# Reviewing a nanobody interface on FlgN

The starting nanobody covers a helical surface of FlgN, a flagellar biosynthesis protein from Erwiniaceae. Alanine, valine, leucine and isoleucine side chains form a nonpolar patch there, bordered by glutamates, a lysine and polar amides. All structures and outcomes here are computed rather than measured, with each effect reflecting how a predicted interface is rated.

Target sequence: MMQTLLTTLIKLQDTLNELDAVLAEEIKQLSHAQVNAVALQQLSDIKSSLLATLAWHDEQRKQTEKDLHLQAPYEQQPTLMGHWNRILQSTQKARDMNLQASHLLDIHMKKLQSFSKILNKSAASPGLYTAGGQSENNGKARAYNITI

Starting nanobody: QVQLVESGGGLVQAGGSLRLSCAASGSTSRIYSMGWYRQAPGKQRELVAAITFTGSTKYADSVKGRFTISRGNAKNTVYLQMNSLSVEDTAVYYCAAARSVLLKRLSREEGIDYWGQGTQVTVSS

Predicted structure:
């Protein structure tokens, strides 16, 4: 049903709008001189949930396209094409914001590494921030790439 | 299911202050924003203030500088401190909650997932 595909595209856009807000808040938190780790973890959890929702709606889109014998960018259906173009724009914005967030996080990680070098000269090397294991899970969630 | 319970409404003289509280209970883990709406007699219900779980806020122009929204320690509670009250602030005040981090979504009634029953605030001259 053409209405089912339109509904799916609207849900994709809504999910991308939420992801945009989460990424904007992440950038805001990372722009502080002192990082709020609790807030960043909560934002990471929300982002992971939104990425899963986005993937689910994207799979529904692909199945509905198959059922209707339609394919993005829907050149013969101007309403669907308009929604698809906005989804593409929102996806690119999310990619750009994720890169900005990654850059800001790297700045904080470099500061922590510099502090760790000073501590290592004074005491046994604790390696507090050189392993990156816990940060890698959050980073991988942030780096999820949504193809639409 | 989420339930929102308001308290702190009442009668106050113009120039006075009042503090509203709203406590959320039930399945609250996905509530990412909360706020206050108000409806004066004969008027449309309007957003007063909203706050996200990270502390970002939004205010209606008519209350900016006089009202302050804040979150309680438990994160399931929001407060509205109302100072310098005037008769134009007389309304039923509703707690609102959303599963969205978008403050823009709280600006529209259709973006609200849960509503409280409302508490009357009456400002006398």
């Amino acid at each position: 049903m053409m209405q089912t595909l339109l509904t799916t595209l609207i849900k994709l856009q809504d999910t991308l709008n939420e992801l945009d807000a989460v990424l904007a808040e992440e950038i805001k938190q990372l722009s502080h001189a002192q990082v709020n780790a609790v807030a960043l973890q909560q934002l990471s959890d929300i982002k992971s949930s939104l990425l899963a929702t986005l993937a689910w709606h994207d799979e529904q889109r692909k199945q509905t396209e198959k059922d209707l014998h339609l394919q993005a960018p829907y050149e013969q259906q101007p309403t669907l094409m308009g929604h698809w173009n906005r989804i593409l724009q929102s996806t690119q914005k999310a990619r750009d914001m994720n890169l900005q967030a990654s850059h800001l996080l790297d700045i904080h990680m470099k500061k922590l590494q510099s502090f760790s070098k000073i501590l290592n000269k004074s005491a046994a090397s604790p390696g507090l921030y050189t392993a990156g294991g816990q940060s890698e899970n959050n980073g991988k969630a942030r780096a999820y790439n949504i193809t639409i | 299911q989420v339930q929102l319970v308001e308290s702190g409404g009442g009668l106050v003289q113009a120039g006075g202050s009042l503090r509203l509280s709203c406590a959320a209970s039930g399945s609250t883990s996905r509530i990412y924003s909360m706020g206050w709406y108000r409806q004066a007699p004969g008027k449309q219900r309007e957003l007063v203030a909203a706050i996200t779980f990270t502390g970002s806020t939004k205010y209606a122009d008519s209350v900016k500088g006089r009202f302050t929204i804040s979150r309680g320690n438990a994160k399931n509670t929001v407060y509205l401190q109302m100072n310098s009250l005037s008769v134009e602030d007389t309304a039923v005040y509703y707690c609102a909650a959303a599963r969205s981090v978008l403050l823009k979504r709280l600006s529209r009634e259709e973006g609200i997932d849960y509503w409280g029953q409302g508490t009357q605030v009456t400002v006398s001259s």

Numbering runs sequentially along each chain, without an antibody scheme. At the start, binder Tyr32 in CDR1 and Phe53 in CDR2 lie against target Ile46, while binder Thr54 and Ser56 hydrogen-bond to target Glu25. In CDR3, Val101 and Leu102 cover target Ala21, and Ser100 and Arg105 engage target Glu18. This design serves as the current lead until a variant outranks it.

## Round 1: F53Y/L102Y

F53Y/L102Y comes out behind in the prediction and is dropped. Binder Phe53 rests against target Gln42, Leu43 and Ile46, and binder Leu102 against target Asn17, Glu18 and Ala21. The tyrosines add hydroxyls and, at 102, considerable bulk. The variant cannot be placed reliably, so a poor fit at either site is only an inference.

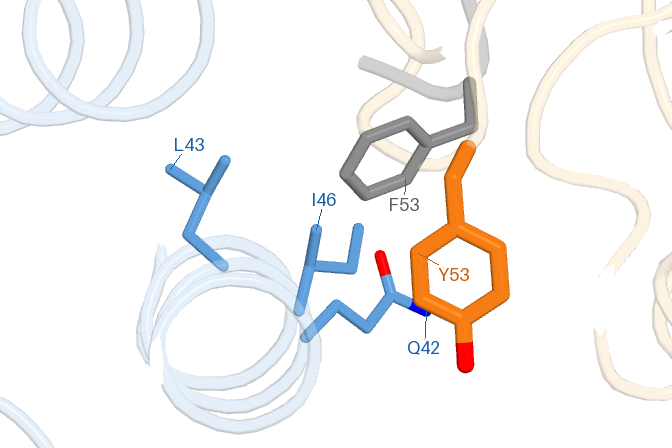
F53Y beside target Gln42, Leu43 and Ile46, with the old side chain gray, the new one orange and target residues blue. Each close-up shows one of several predicted models, with close polar atoms joined by dashes; the text counts only contacts that most of the models share.

## Round 2: F53Y/S100N

F53Y/S100N is computed to be unfavorable, so the starting design stays. Binder Ser100 hydrogen-bonds to target Glu18. Asparagine could do likewise but needs more room, and the tyrosine hydroxyl may be costly to bury near target Leu43. With the binding mode uncertain, neither idea can be checked.

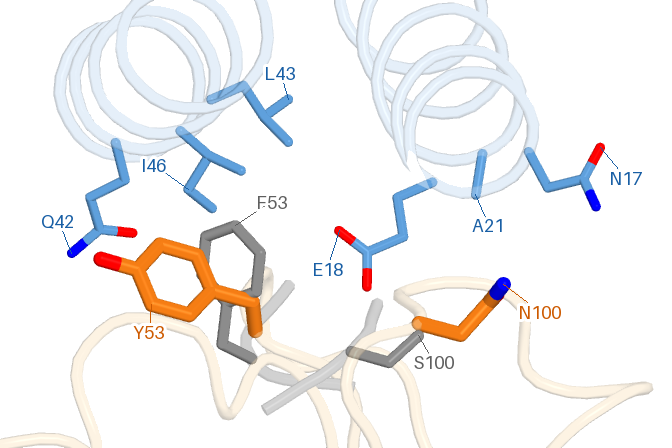
F53Y/S100N with target Asn17, Glu18, Ala21, Gln42, Leu43 and Ile46.

## Round 3: F53Y/S100R

F53Y/S100R is expected to hurt and is set aside. Arginine could in principle replace the hydrogen bond from binder Ser100 to target Glu18 with a salt bridge, but no dependable complex emerges. F53Y is common to all rounds so far, which makes it a suspect without isolating it.

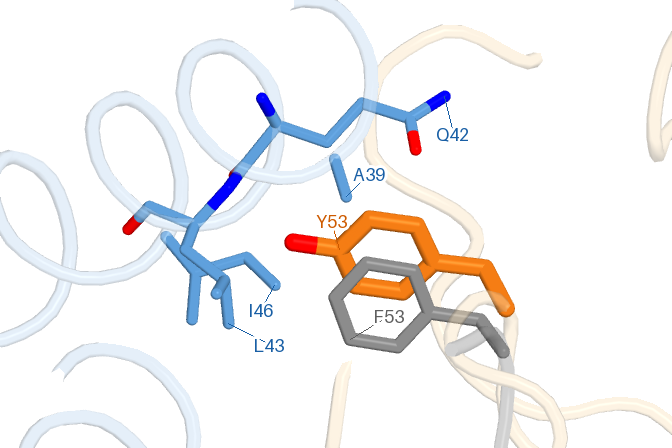
F53Y among target Ala39, Gln42, Leu43 and Ile46.

## Round 4: S100D/V101L

With S100D/V101L, the design falls behind the current lead and is not kept. Binder Val101 touches target Ala21 and Val22 and makes a backbone hydrogen bond to Glu18. The new contacts are unresolved, though aspartate at 100 would put a negative charge beside that same glutamate, so repulsion is plausible.

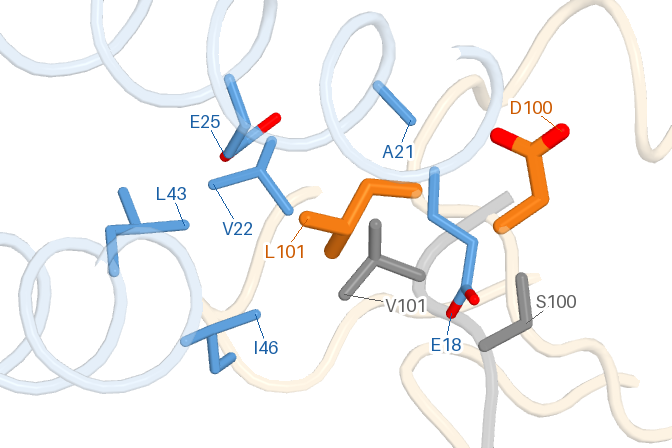
S100D/V101L with target Glu18, Ala21, Val22, Glu25, Leu43 and Ile46.

## Round 5: S56R/V101L

S56R/V101L comes out far ahead in the prediction and becomes the current lead. Binder position 56 trades hydrogen bonds to target Glu25 and Lys28 for a salt bridge with Glu25. Binder Leu101 keeps contact with target Val22 but loses Ala21 and the backbone bond to Glu18. Charge pairing, the larger nonpolar side chain or both may supply the gain.

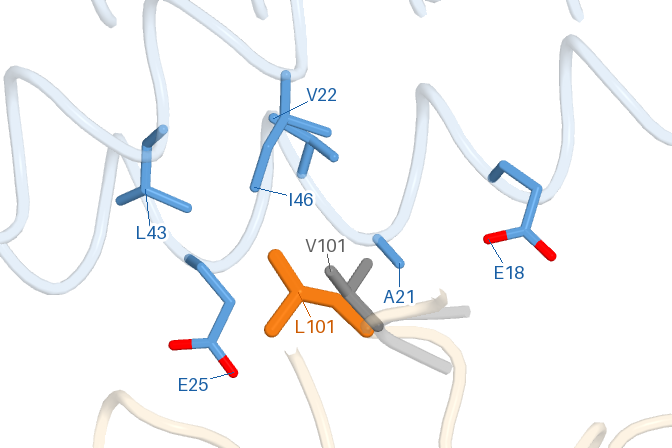
V101L near target Glu18, Ala21, Val22, Glu25, Leu43 and Ile46.

## Round 6: F53N/R56K

F53N/R56K is computed to be strongly unfavorable and is discarded. In the current lead, binder Phe53 spans target Ala39, Gln42, Leu43 and Ile46, a surface that a small polar asparagine probably cannot cover. Lysine retains the charge that pairs binder Arg56 with target Glu25, yet the variant finds no trustworthy placement.

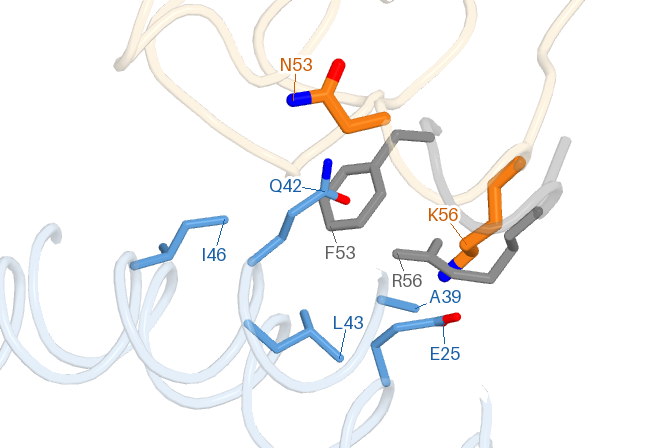
F53N/R56K with target Glu25, Ala39, Gln42, Leu43 and Ile46.

## Round 7: F53G/L101I

The prediction puts F53G/L101I far behind, leaving the current lead in place. Glycine removes the ring covering target Leu43 and Ile46, while isoleucine shifts the branch point of the side chain facing target Val22. Losing the ring seems the larger disturbance, but the modelled complex is too uncertain to show it.

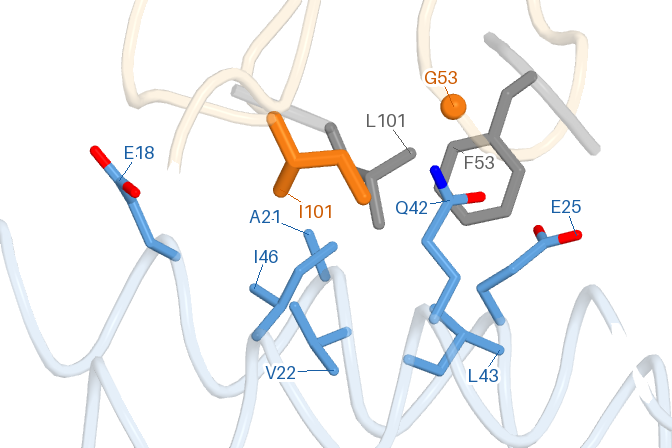
F53G/L101I with target Glu18, Ala21, Val22, Glu25, Gln42, Leu43 and Ile46.

## Round 8: T52E/R105G

T52E/R105G is expected to hurt, and neither change is kept. Binder Thr52 only grazes target Glu25, whereas binder Arg105 forms a salt bridge with target Glu18. The variant docks differently, with Glu52 brushing target Ile148 and Gly105 brushing target Glu59. Adding an acid while removing a base probably suits the original acidic site poorly.

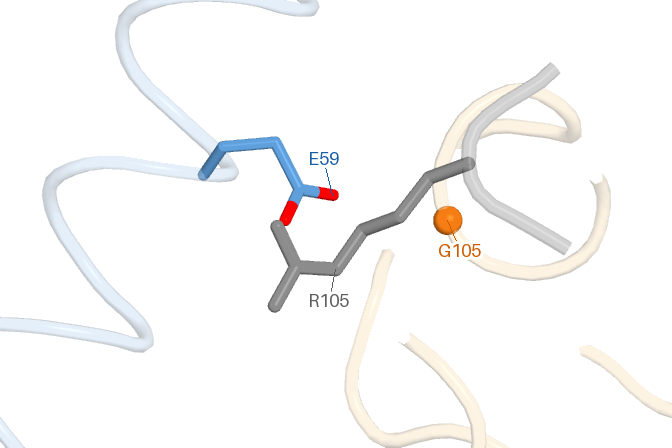
R105G near target Glu59, with the old binder laid onto the new pose.

## Round 9: R56T/E109P

R56T/E109P is computed to be favorable, and both changes carry forward. Binder Thr56 replaces the salt bridge with hydrogen bonds to target Glu25 and Lys28. Nearby, binder Thr54 gains a backbone hydrogen bond to target Gln29 and contact with Leu43. Position 109 makes no lasting target contact before or after, so any contribution from proline may come through loop shape.

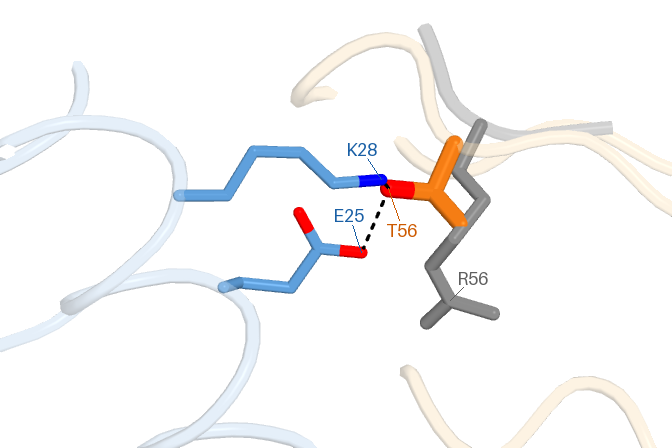
R56T beside target Glu25 and Lys28.

## Round 10: F53T/L101K

F53T/L101K lands far behind in the prediction and is dropped. Threonine offers target Gln42, Leu43 and Ile46 much less surface than binder Phe53 does, and lysine brings a charge to where binder Leu101 meets target Val22. Both plausibly erode the nonpolar contact, although no reliable arrangement is predicted.

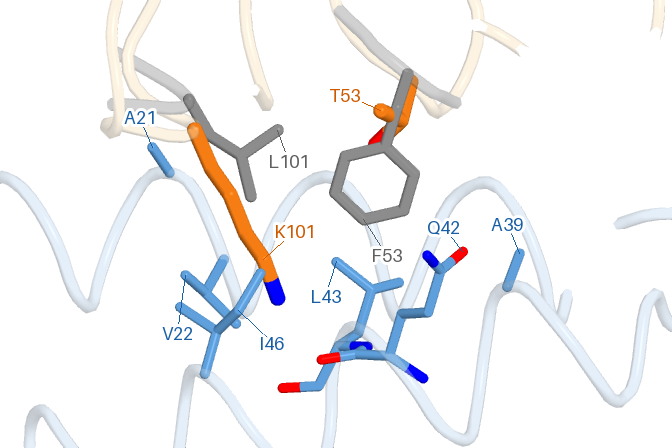
F53T/L101K laid onto the earlier design's pose, with target Ala21, Val22, Ala39, Gln42, Leu43 and Ile46.

## Round 11: T52I/L102N

T52I/L102N is expected to help greatly and becomes the current lead. Binder Ile52 settles against target Glu25, which threonine hardly reaches. Binder Asn102 gives up leucine's contact with target Asn17, keeps Ala21 and adds a hydrogen bond to Glu18.

Elsewhere, binder Leu101 gains target Ala21, while the bonds from Thr54 to target Gln29 and from Thr56 to target Lys28 disappear. Closer packing and the new hydrogen bond appear to outweigh those losses, though the two changes cannot be credited separately.

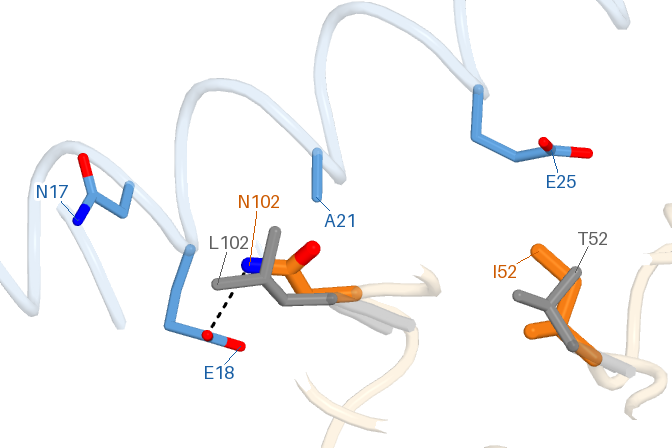
T52I/L102N with target Asn17, Glu18, Ala21 and Glu25.

## Round 12: T54L/L101Y

T54L/L101Y is computed to be highly unfavorable and is not adopted. Leucine lacks the hydroxyl with which binder Thr54 can hydrogen-bond to target Glu25, and tyrosine may be too large for the place binder Leu101 fills over target Ala21 and Val22. The variant's position is too doubtful to confirm either explanation.

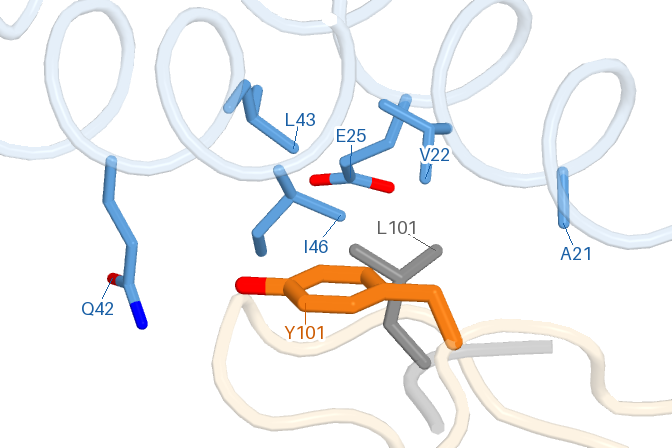
L101Y among target Ala21, Val22, Glu25, Gln42, Leu43 and Ile46.

## Round 13: Y32W/R105G

Y32W/R105G comes out far behind, so the current lead stands. Binder Trp32 lies against target Ile46, as tyrosine does. Glycine at 105 forfeits the salt bridge to target Glu18, and binder Asn102 also loses its bond to that residue. The weakened network around Glu18 is the likelier cause, though tryptophan is not cleared.

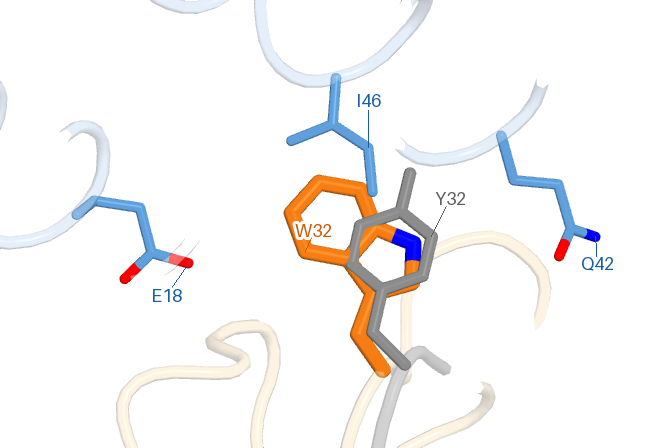
Y32W with target Glu18, Gln42 and Ile46.

## Round 14: I52T/T56S

I52T/T56S is expected to hurt badly and is discarded. Binder Ser56 hydrogen-bonds to target Glu25 and Lys28, but Thr52 merely skims Glu25. Binder Thr54 loses its packing against Glu25, Leu101 its contact with target Ala21, and Asn102 its bond to target Glu18. The bulkier CDR2 pair may therefore help seat both loops.

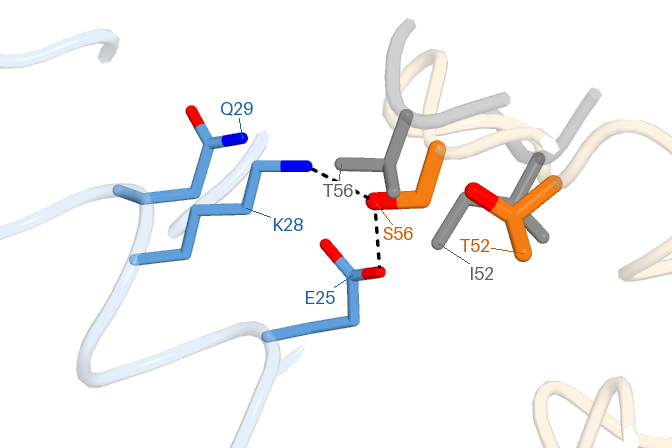
I52T/T56S beside target Glu25, Lys28 and Gln29.

## Round 15: N102L/P109V

For N102L/P109V, the computed effect is very unfavorable, and the current lead is retained. Binder Leu102 still touches target Ala21 but cannot reproduce asparagine's hydrogen bond to Glu18. Neither proline nor valine at 109 engages the target steadily. The lost bond is the visible explanation, but altered loop flexibility could also contribute.

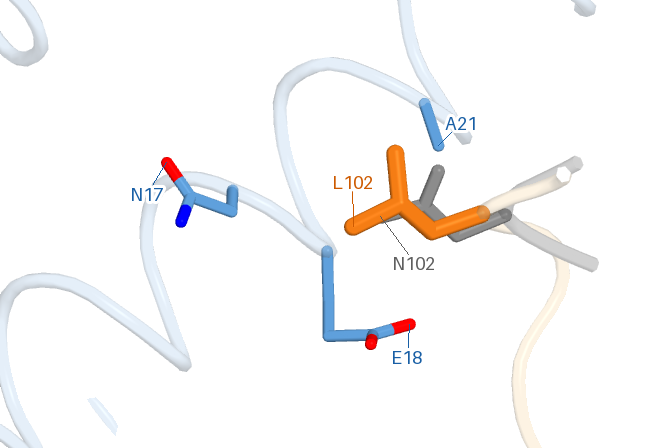
N102L beside target Asn17, Glu18 and Ala21.

## Round 16: F53A/N102H

F53A/N102H falls far behind in the prediction and is set aside. Alanine strips away the ring that meets target Gln42, Leu43 and Ile46, and histidine may not match the geometry of binder Asn102 at target Glu18. Without a credible docked structure, both remain conjectures.

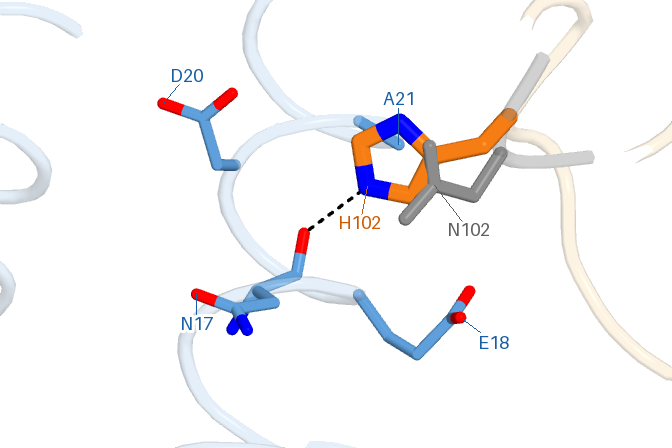
N102H with target Asn17, Glu18, Asp20 and Ala21.

## Round 17: Y32D/T56V

Y32D/T56V is computed to be sharply unfavorable and is not kept. Binder Asp32 scarcely reaches target Ile46, where the tyrosine sits closely. Valine resembles binder Thr56 in shape but lacks its hydroxyl, losing the hydrogen bond to target Glu25 and most contact with Lys28. Each change seems to mismatch the polarity of its site.

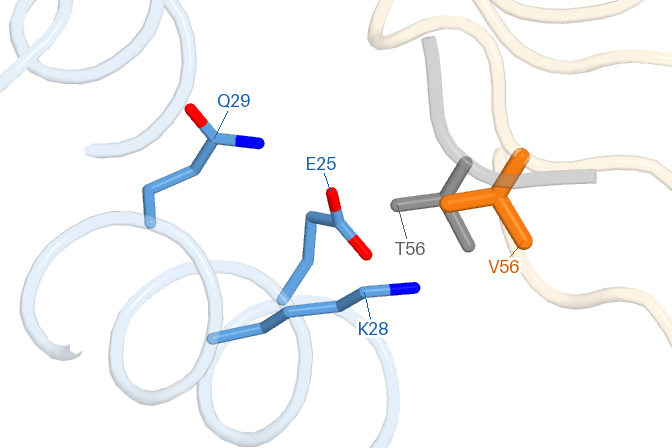
T56V beside target Glu25, Lys28 and Gln29.

## The resulting design: T52I/S56T/V101L/L102N/E109P

The best design overall is the one from round 11, which also carries changes from rounds 5 and 9. It comes out far ahead of the start, and its interface is predicted with confidence.

Final nanobody: QVQLVESGGGLVQAGGSLRLSCAASGSTSRIYSMGWYRQAPGKQRELVAAIIFTGTTKYADSVKGRFTISRGNAKNTVYLQMNSLSVEDTAVYYCAAARSLNLKRLSRPEGIDYWGQGTQVTVSS

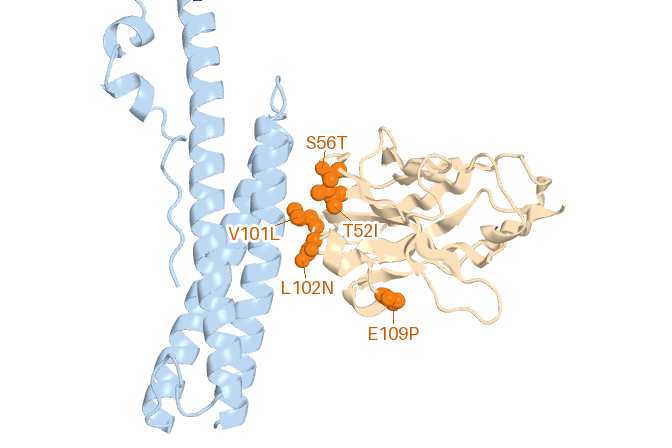
The whole final complex, with the target pale blue, the binder pale orange and side chains that differ from the start as orange spheres.

## What the predictions favor on FlgN

Over the nonpolar patch, the predictions favor binder Phe53 against target Gln42, Leu43 and Ile46, an aromatic Tyr32 on Ile46, and Leu101 on target Ala21 and Val22. Every variant replacing Phe53 loses a reliable placement, although each also carries another change.

At the acidic border, they favor hydrogen-bond donors supported by close packing. Target Glu25 takes the hydroxyls of binder Thr54 and Thr56, with nonpolar Ile52 alongside, and arginine at 56 is also accommodated. Target Glu18 takes the compact polar Ser100 and Asn102 and the positive Arg105. Binder Pro109 is retained, but its own value is unresolved.

Judging from these paired changes, the things to avoid are shrinking Phe53 or making it polar, placing acids at binder positions 32, 52 or 100, putting a charge or a large ring at 101, and removing the donors that face target Glu18 and Glu25.